# Tuning an antibody Fv against a Mop domain-containing protein

Target, a Mop domain-containing protein from an unclassified Hydrogenophaga (residues unprefixed): MVWVQLRTPGGASLTASVTRESADLLGLAPGLEVLALCKATAVTVLSAARVATAVKGDAAAQRCSLEGRVERVAKGADRDEVVLALEVGGHWVGFAPHPSTARVGSRAVATMPYAAFVVGLVG

Starting antibody (heavy chain H:, light chain L:, each numbered sequentially): VH: EVQLVESGGGLVQPGRSLTLSCGASGFTFSEKAMHWVRQAPGKGLEWVSGINDDGSDTGYADSVKGRFIISRDNAKNSLYLHMRSLTAEDTALYYCAKRRGFLMYFFSRADYWGQGTLVTVSS VL: QSVLTQPPSVSAAPGQKVAISCSGSTSNIGSEDVSWYQQFPGTAPKLLLYDNFNRPSGIPDRFSGSKSGTSATLGITGLQTGDEAVYFCSTWDDSLDVGLFGGGTKLTVL

Predicted complex (target, then binder):
């Protein structure tokens, strides 16, 4: 597996885990513009009060973390769909597990595994 | 324009206490994590302490833990460092630094620094 | 003794390039984003790169960053005499629960 460092247009830093074959086939190199896709169901949204255990130690291993503020919440049966406006710019979608304190305007962190990304070429 | 102005430094005897202040302007202080970083004369940078945007969590370097207390007053746009039981090893220029984010954990985004206030601990 | 290890100094001629390394561990560089600071004598540090490779506004693209495993690298191309400074890497350590700086690397442009 190869770790690829990505920057979003909004300024967020992400790491994607891809196979060496995929990296070679796509011609991945510094400066290349790519599309990175992540299923919203692979993104966990945590309130600021719960984030310490999720971003420390083994729980943080090979995971990205993005700070944001809740812009929208859609209630679900066992988790809520949350849209974050990221601190660095842009938006991110994920799921807040119950019990959840996510509500519009609250601070939250989106976390997702490096392996949750699919990387492809633009165009 | 972002401005951070440290004050309260000076010459103190070992074993005494001192409180540093940092006045902030040009940004929404209550939305950003803040840090104290020090630099002994002729030496490198040492992180001292950090505090979340709302003061909900704090952190300390081992060298100051139990002796220093970081605090903030978001109504006054002010950051403080209360230093007790000072020793010669605490002699340094103390910088106030603003983080581009609300959690003190990710010290990777200290985007604005003050000019520092000098603390000299000597008999 | 810094947890993050940098070479104490590097040098190269104007117009050339250098790489400044920063070695850490899985609990810091391996898990957390790295920033780089530039410090000229008698001045406060200035954020040069954040989140491993992002440049703040006003930092020219001849400054670049990367990380691999538990190591980070600051690259500087087209060296100018005005680049002479001390360069510090920085990150958070998840096990120690503290912010870290490397010991600093003094760049000399000959």
């Amino acid at each position: 597996m190869v770790w690829v460092q990505l920057r979003t247009p909004g300024g967020a830093s992400l790491t994607a885990s891809v196979t060496r074959e995929s990296a070679d086939l796509l011609g991945l190199a510094p400066g290349l513009e790519v599309l990175a896709l992540c299923k919203a169901t692979a993104v966990t949204v945590l309130s600021a009060a719960r984030v310490a255990t999720a971003v420390k130690g083994d729980a943080a291993a090979q995971r990205c973390s993005l700070e944001g503020r809740v812009e929208r919440v859609a209630k679900g049966a066992d988790r809520d769909e949350v849209v974050l406006a990221l601190e660095v710019g842009g938006h991110w979608v994920g799921f807040a597990p119950h019990p959840s304190t996510a509500r519009v305007g609250s601070r939250a962190v989106a976390t997702m595994p490096y392996a949750a990304f699919v990387v492809g070429l633009v165009g | 324009e972002v401005q951070l102005v440290e004050s309260g430094g000076g010459l103190v005897q070992p074993g005494r206490s001192l409180t540093l202040s940092c006045g902030a302007s040009g940004f929404t202080f209550s939305e950003k994590a803040m840090h104290w970083v020090r630099q002994a004369p002729g030496k490198g940078l040492e992180w001292v302490s950090g505090i979340n945007d709302d003061g909900s969590d704090t952190g300390y370097a081992d060298s100051v833990k139990g002796r220093f207390i970081i605090s903030r007053d978001n109504a006054k746009n002010s950051l403080y460092l209360h230093m007790r039981s000072l020793t010669a090893e605490d002699t340094a220029l103390y910088y106030c630094a603003k983080r581009r984010g609300f959690l003190m954990y990710f010290f990777s985004r200290a985007d604005y620094w003050g000019q520092g206030t000098l603390v000299t601990v000597s008999s | 003794q810094s947890v993050l290890t940098q070479p104490p100094s590097v040098s190269a001629a104007p117009g050339q390039k250098v790489a400044i390394s920063c070695s850490g561990s899985t609990s810091n560089i391996g898990s957390e984003d790295v920033s780089w600071y530039q410090q000229f004598p008698g001045t406060a540090p200035k954020l040069l790169l954040y989140d491993n490779f992002n440049r703040p506004s006003g930092i020219p693209d001849r400054f670049s960053g990367s990380k691999s495993g538990t190591s980070a690298t600051l690259g500087i191309t087209g060296l100018q005499t005005g680049d002479e400074a001390v360069y510090f890497c920085s990150t958070w350590d998840d096990s120690l629960d503290v912010g870290l700086f490397g010991g600093g690397t003094k760049l000399t442009v000959l």

All structures and binding effects here come from computation rather than measurement.

## Mutant 1

Q: Evaluate how swapping H:Phe102 to Tyr and H:Leu103 to His affects affinity.

A: Predicted affinity falls sharply, and no reliable pose emerges. In the parent, these CDR-H3 residues hydrogen-bond to Glu67 through their backbones, while H:Phe102 lies against Arg107 and H:Leu103 against Val51. More polar side chains may fit this patch poorly.

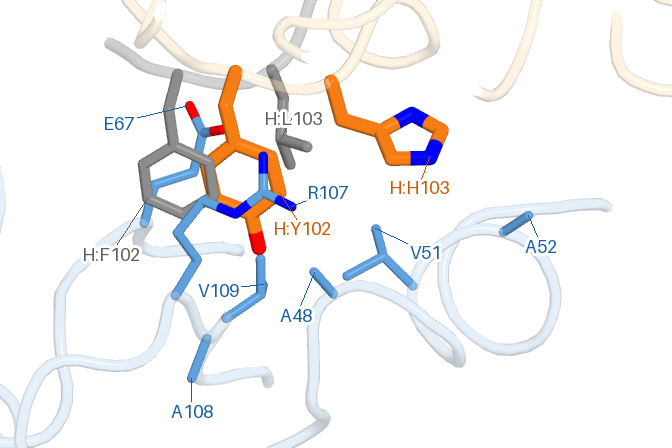
H:Phe102 to Tyr and H:Leu103 to His near Val51, Glu67 and Arg107, with old side chains gray, new ones orange and the target blue. Only one of the repeated predictions is pictured each time, with dashes for its possible hydrogen bonds; the discussion ignores those that don't recur across predictions.

## Mutant 2

Q: What is the expected outcome of H:Arg100 to Gly with H:Phe106 to Tyr?

A: Probably much weaker binding, with no dependable pose. H:Arg100 only grazes Val88, while H:Phe106 rests on Val55, Ser65 and Glu67. Glycine could loosen CDR-H3, or the added hydroxyl could be awkward to bury.

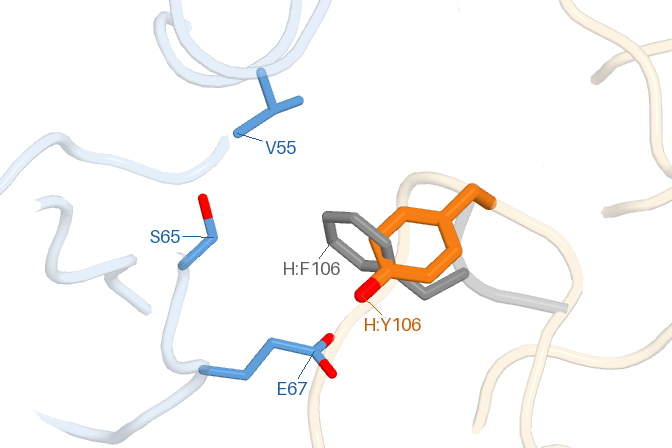
H:Phe106 to Tyr, laid onto the parent's pose, beside Val55, Ser65 and Glu67.

## Mutant 3

Q: Is L:Asp51 to Leu with L:Asn52 to Tyr a stronger binder, a weaker one, or no change?

A: A far weaker binder is predicted, and its placement is uncertain. In the parent's CDR-L2, L:Asp51 sits against Ser13 and L:Asn52 hydrogen-bonds to Gln5. These polar strand residues may prefer small polar partners.

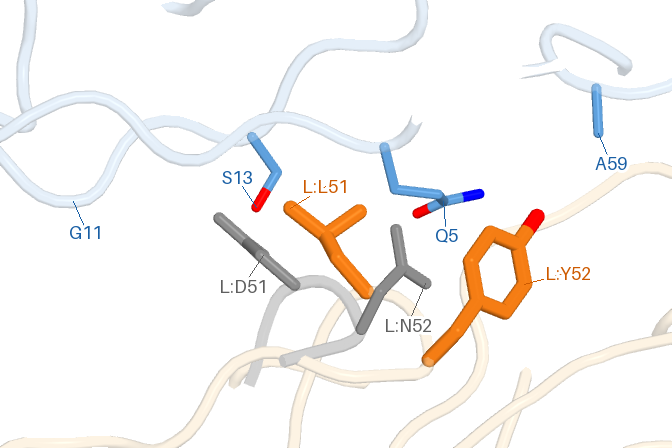
L:Asp51 to Leu and L:Asn52 to Tyr near Gln5 and Ser13.

## Mutant 4

Q: Could you tell me whether H:Phe106 to Arg with L:Gly30 to Leu improves or spoils binding?

A: The pair is predicted to improve it, and this mutant becomes the parent. The swapped residues hardly explain why: H:Arg106 only brushes the patch that phenylalanine covered, and L:30 makes no lasting contact before or after. The gain may come from new hydrogen bonds elsewhere, joining H:Glu31 to Arg69 and H:Arg100 to the Glu87 backbone.

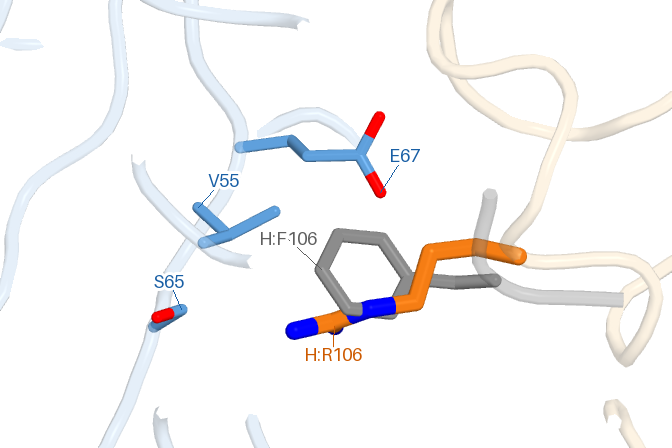
H:Phe106 to Arg beside Val55, Ser65 and Glu67.

## Mutant 5

Q: Evaluate the effect of H:Tyr105 to Gln with L:Asn54 to Tyr.

A: Predicted affinity decreases, so the parent stays. Glutamine gives up most of the ring's packing on helical Ala52 and Val55. L:Tyr54 lies against Leu6, Arg7 and Ser13 and bonds to the Leu6 backbone, but this may not repay asparagine's lost hydrogen bonds to Arg7 and Gly11.

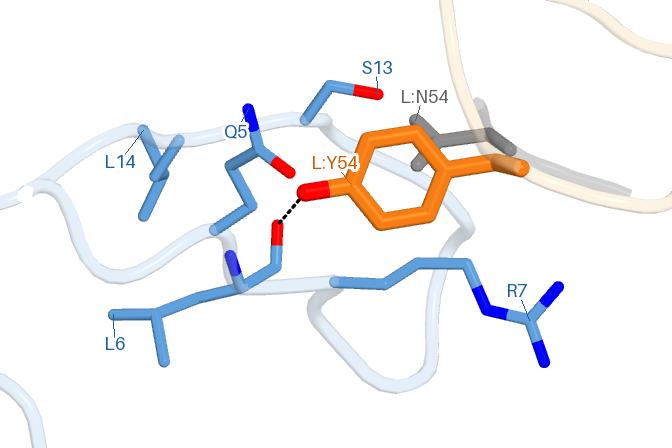
L:Asn54 to Tyr near Leu6, Arg7 and Ser13, with the parent laid onto the new pose.

## Mutant 6

Q: What should we expect from L:Asp51 to Lys with L:Asp94 to Val?

A: Probably greatly diminished binding, without a trustworthy pose. The parent's L:Asp94 in CDR-L3 scarcely reaches Lys56, whereas L:Asp51 nestles against Ser13. A long, positive side chain may be unwelcome there, near Arg7.

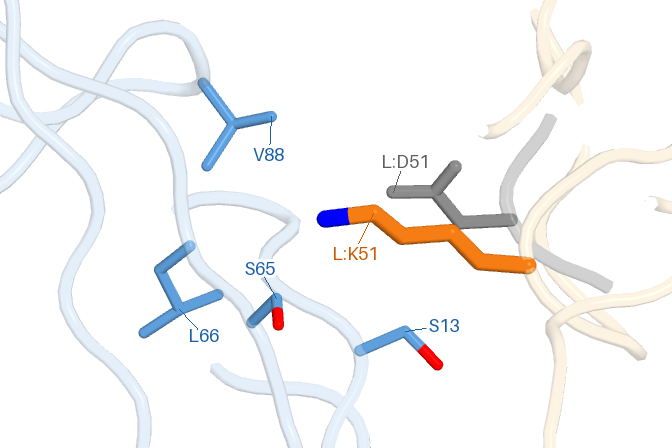
L:Asp51 to Lys near Ser13.

## Mutant 7

Q: Sort L:Asp94 to Val with L:Val98 to Ala: stronger, weaker or no change?

A: No real change is predicted, and the parent is kept. L:Val94 trades a faint touch on Lys56 for packing on Gly57, L:98 stays out of contact, and heavy-chain bonds to Arg69 lapse. Since valine is tolerated here, L:Lys51 is the likelier culprit in mutant 6.

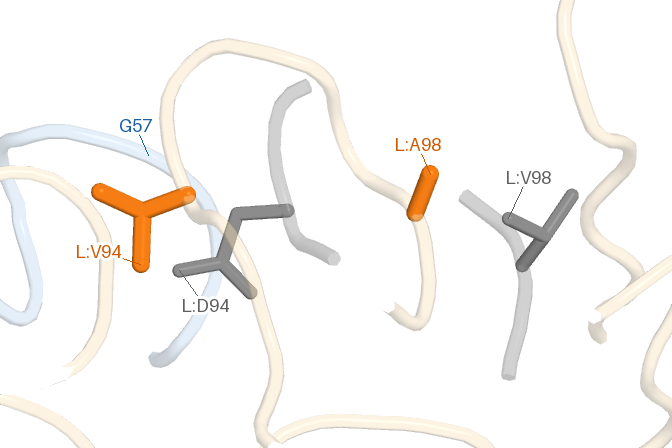
L:Asp94 to Val and L:Val98 to Ala, with Gly57.

## Mutant 8

Q: Does H:Glu31 to Asp with H:Arg106 to Pro tend to help or hurt binding?

A: In the prediction it does neither, so the parent remains. H:Asp31 in CDR-H1 replaces a backbone hydrogen bond to Arg69 with a salt bridge, while proline loses arginine's faint contacts. H:106 seems to contribute little in this parent.

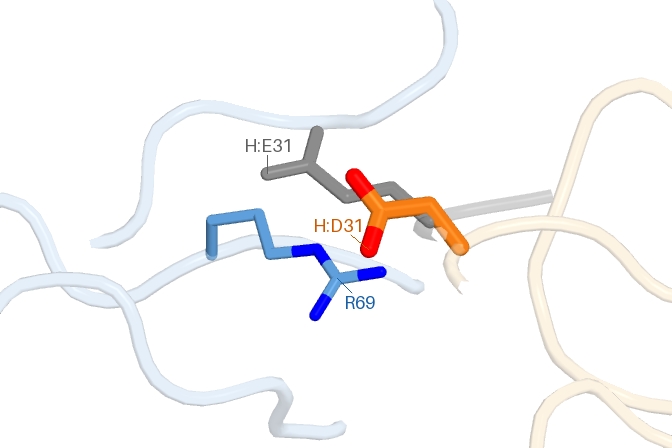
H:Glu31 to Asp beside Arg69.

## Mutant 9

Q: Evaluate the effect of H:Gly101 to Tyr with H:Leu103 to Tyr.

A: Computed affinity drops steeply, and no convincing pose is found. H:Gly101 skims Glu67 and Glu87, and H:Leu103 fits against Val51 and Glu67. Bulky rings may crowd this loop and disturb its backbone bonding.

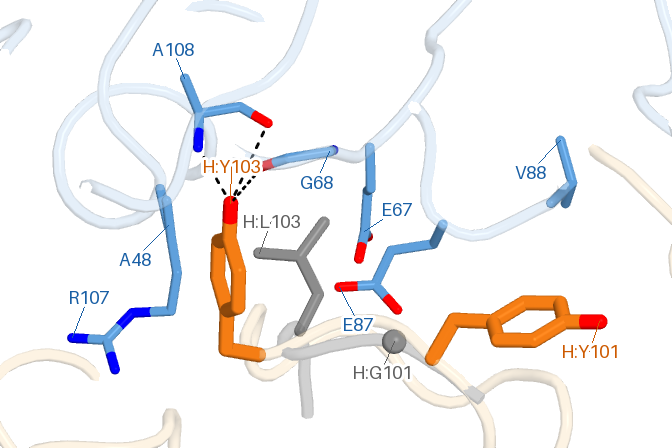
H:Gly101 to Tyr and H:Leu103 to Tyr near Glu67 and Glu87.

## Mutant 10

Q: What is the expected outcome of L:Phe53 to Asp with L:Asp94 to Val?

A: Probably improved binding, making this the new parent. L:Asp53 gives up ring packing on Gln5, Leu6 and Arg7 for a salt bridge with Arg7. L:Val94 forms a backbone-to-backbone hydrogen bond with Gly57, and L:Leu30 now reaches Gln62. Valine brought no gain in mutant 7, so the charge pairing plausibly matters, though the swaps may cooperate.

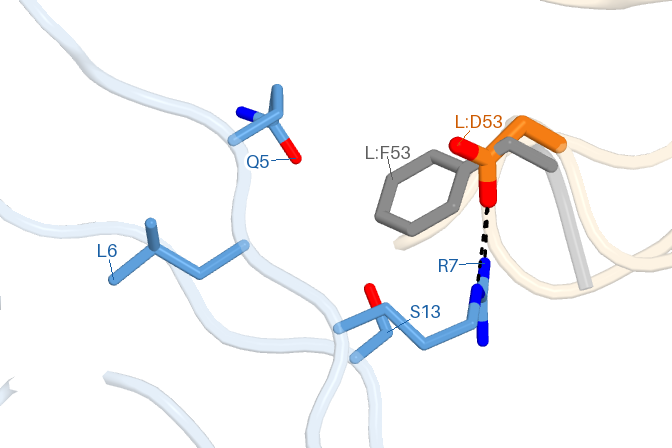
L:Phe53 to Asp beside Gln5, Leu6 and Arg7.

## Mutant 11

Q: Where does H:Leu103 to Lys with H:Tyr105 to Asn belong: stronger, weaker or no change?

A: It is a weaker binder in the model and is set aside. Lysine keeps the packing on Val51, Glu67 and Val109 and bonds to Ser65, but loses the backbone bond to Glu67. H:Asn105 loses tyrosine's light contacts. Placing a charge against valines may also be costly.

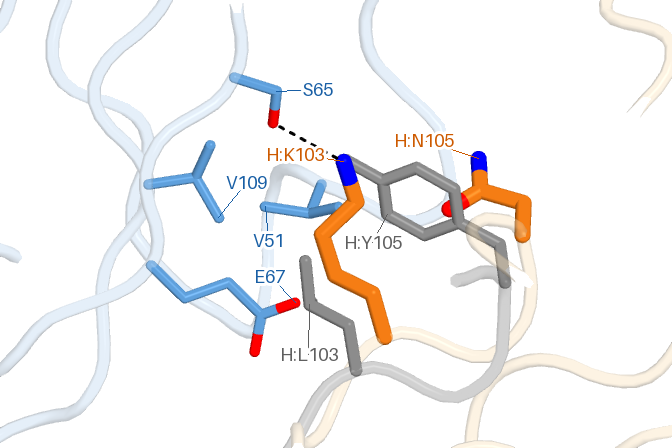
H:Leu103 to Lys and H:Tyr105 to Asn near Val51, Ser65, Glu67 and Val109.

## Mutant 12

Q: Would you say H:Asp53 to Leu with H:Arg99 to Lys improves or spoils binding?

A: It is predicted to spoil it badly. Leucine in CDR-H2 still touches Arg107 but cannot pair with its charge, and lysine fails to keep arginine's salt bridge to Glu67. The bridges from H:Asp54 and H:Arg109 also vanish, and a new one from H:Glu31 to Arg107 apparently cannot compensate.

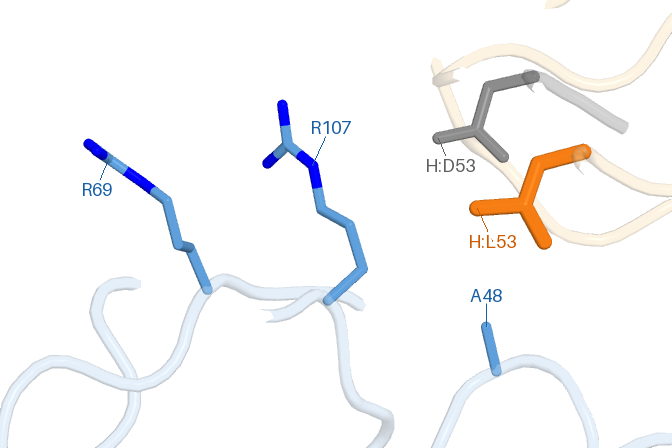
H:Asp53 to Leu near Arg69 and Arg107.

## Mutant 13

Q: Evaluate the effect of H:Arg109 to Ala with L:Leu30 to Gly.

A: Predicted affinity decreases greatly. Alanine removes a salt bridge to Glu67. In this parent, L:Leu30 of CDR-L1 rests on Trp3, Gln62 and Tyr114, which glycine cannot cover. The leucine, initially idle, seems to have become a hydrophobic anchor, though either swap could be responsible.

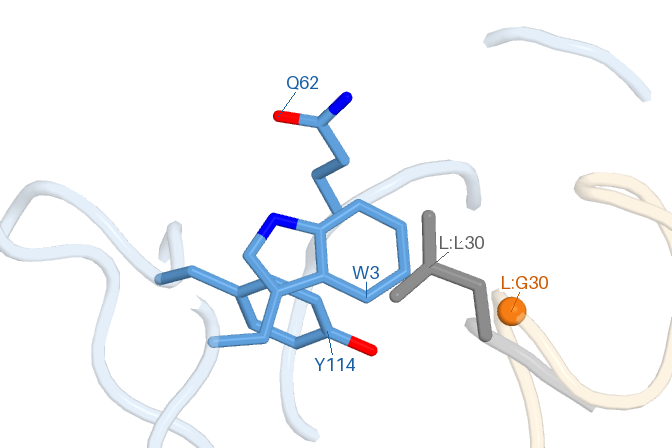
L:Leu30 to Gly beside Trp3, Gln62 and Tyr114.

## Mutant 14

Q: What is expected of H:Arg106 to Ser with L:Ser31 to Leu?

A: Probably much poorer binding, with the pose left unresolved. In the parent, H:Arg106 now hydrogen-bonds to Ser65, and L:Ser31 tucks against Ala61 while bonding to the Gln62 backbone. Leucine lacks the hydroxyl and may be too large, while serine at H:106 may be too short.

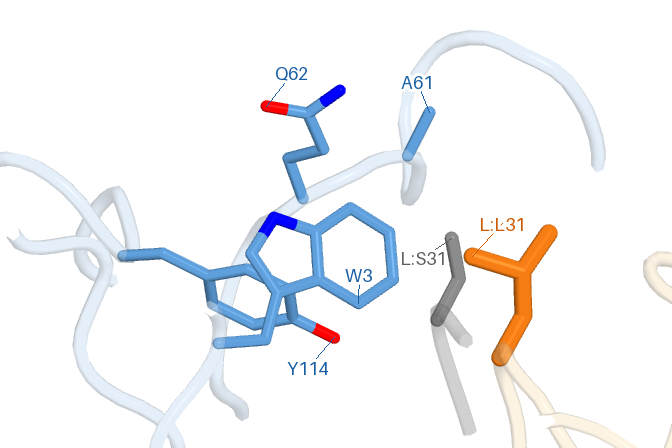
L:Ser31 to Leu near Ala61, Gln62 and Tyr114.

## Mutant 15

Q: Sort L:Asp33 to Leu with L:Asp53 to Met: stronger, weaker or no change?

A: Weaker, by prediction, so the parent stands. L:Leu33 loses the hydrogen bond to Ser13, and L:Met53 lies on Leu6 and Arg7 without a salt bridge. Hydrophobic contact seems a poor substitute for polar pairing along these strands.

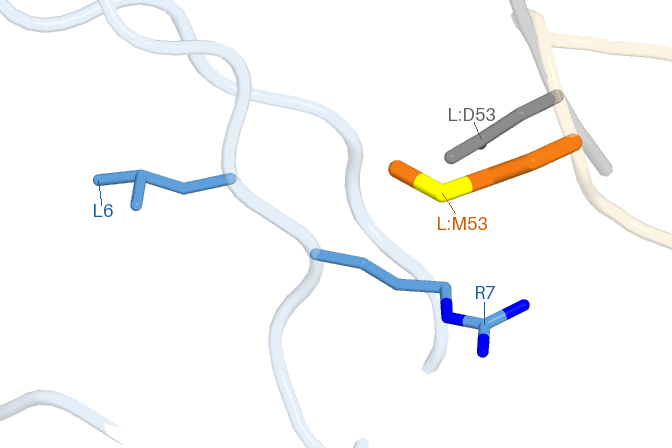
L:Asp53 to Met beside Leu6 and Arg7.

## Mutant 16

Q: Please tell me whether H:Asn52 to Asp with L:Tyr50 to His helps or harms binding.

A: It is predicted to do serious harm. Only marginal contacts disappear directly, H:Asn52 with Arg107 and framework L:Tyr50 with Arg7, which hardly explains so large a loss. CDR-H3 also loses contacts with Ser65, Glu67 and Val109, so the effect may be indirect.

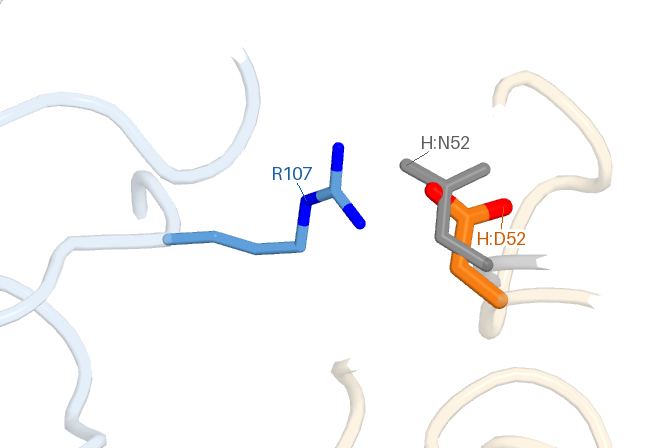
H:Asn52 to Asp near Arg107.

## Mutant 17

Q: Evaluate the effect of H:Arg106 to Leu with L:Glu32 to Arg.

A: Predicted affinity increases, and both swaps are kept. H:Leu106 loses the hydrogen bond to Ser65 but packs on both Ser65 and Glu67. Where L:Glu32 merely brushed Tyr114, arginine donates a hydrogen bond to the Val55 backbone. H:Tyr105 also settles on Lys56. The gain comes despite losing the bridge from H:Arg109 to Glu67, which suggests that bridge is dispensable.

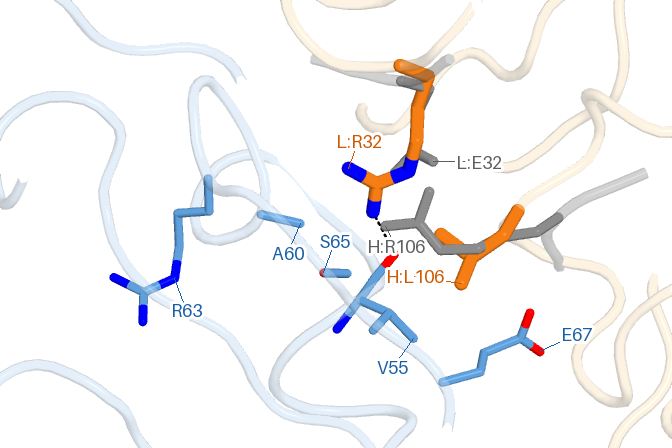
H:Arg106 to Leu and L:Glu32 to Arg near Val55, Ser65 and Glu67.

## What this target wants

Mutant 17 is the best design, with a confidently modelled interface and far better predicted binding than the start. It carries H:Leu106, L:Leu30, L:Arg32, L:Asp53 and L:Val94.

Its sequence: VH: EVQLVESGGGLVQPGRSLTLSCGASGFTFSEKAMHWVRQAPGKGLEWVSGINDDGSDTGYADSVKGRFIISRDNAKNSLYLHMRSLTAEDTALYYCAKRRGFLMYLFSRADYWGQGTLVTVSS VL: QSVLTQPPSVSAAPGQKVAISCSGSTSNILSRDVSWYQQFPGTAPKLLLYDNDNRPSGIPDRFSGSKSGTSATLGITGLQTGDEAVYFCSTWDVSLDVGLFGGGTKLTVL

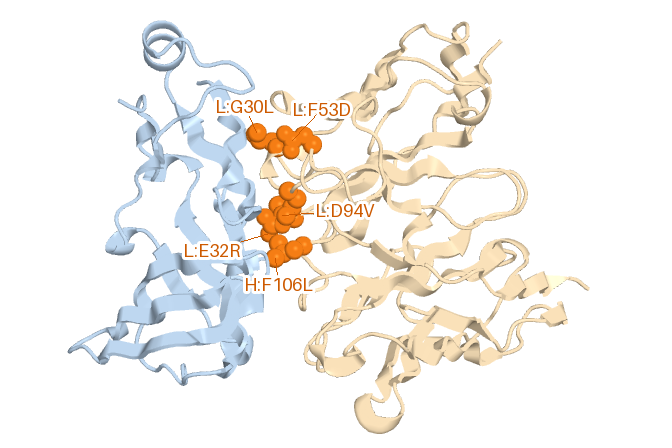
The final complex, with the target pale blue, the binder pale orange and the changed side chains as orange spheres.

The predictions favor a CDR-H3 centred on Glu67, with H:Arg99 pairing with its charge and hydrophobic H:Phe102 and H:Leu103 bonding to it through their backbones. H:Tyr105 and H:Leu106 extend the packing, although H:106 accepts varied side chains. Around this core, they favor complementary charges: H:Asp53 and H:Asp54 for Arg107, L:Asp53 for Arg7, L:Asp97 for Lys56 and H:Lys32 for Glu87.

On the light chain, they favor small polar residues at L:31, L:33, L:51 and L:52, leucine at L:30 against Trp3, a long hydrogen-bond donor at L:32 and valine at L:94 beside Gly57.

They disfavor added bulk or polarity at H:101 to H:103, large side chains at L:51, and hydrophobic replacements for the aspartates facing Arg7 and Arg107. Because every mutant carries two swaps, these preferences for individual positions remain inferences.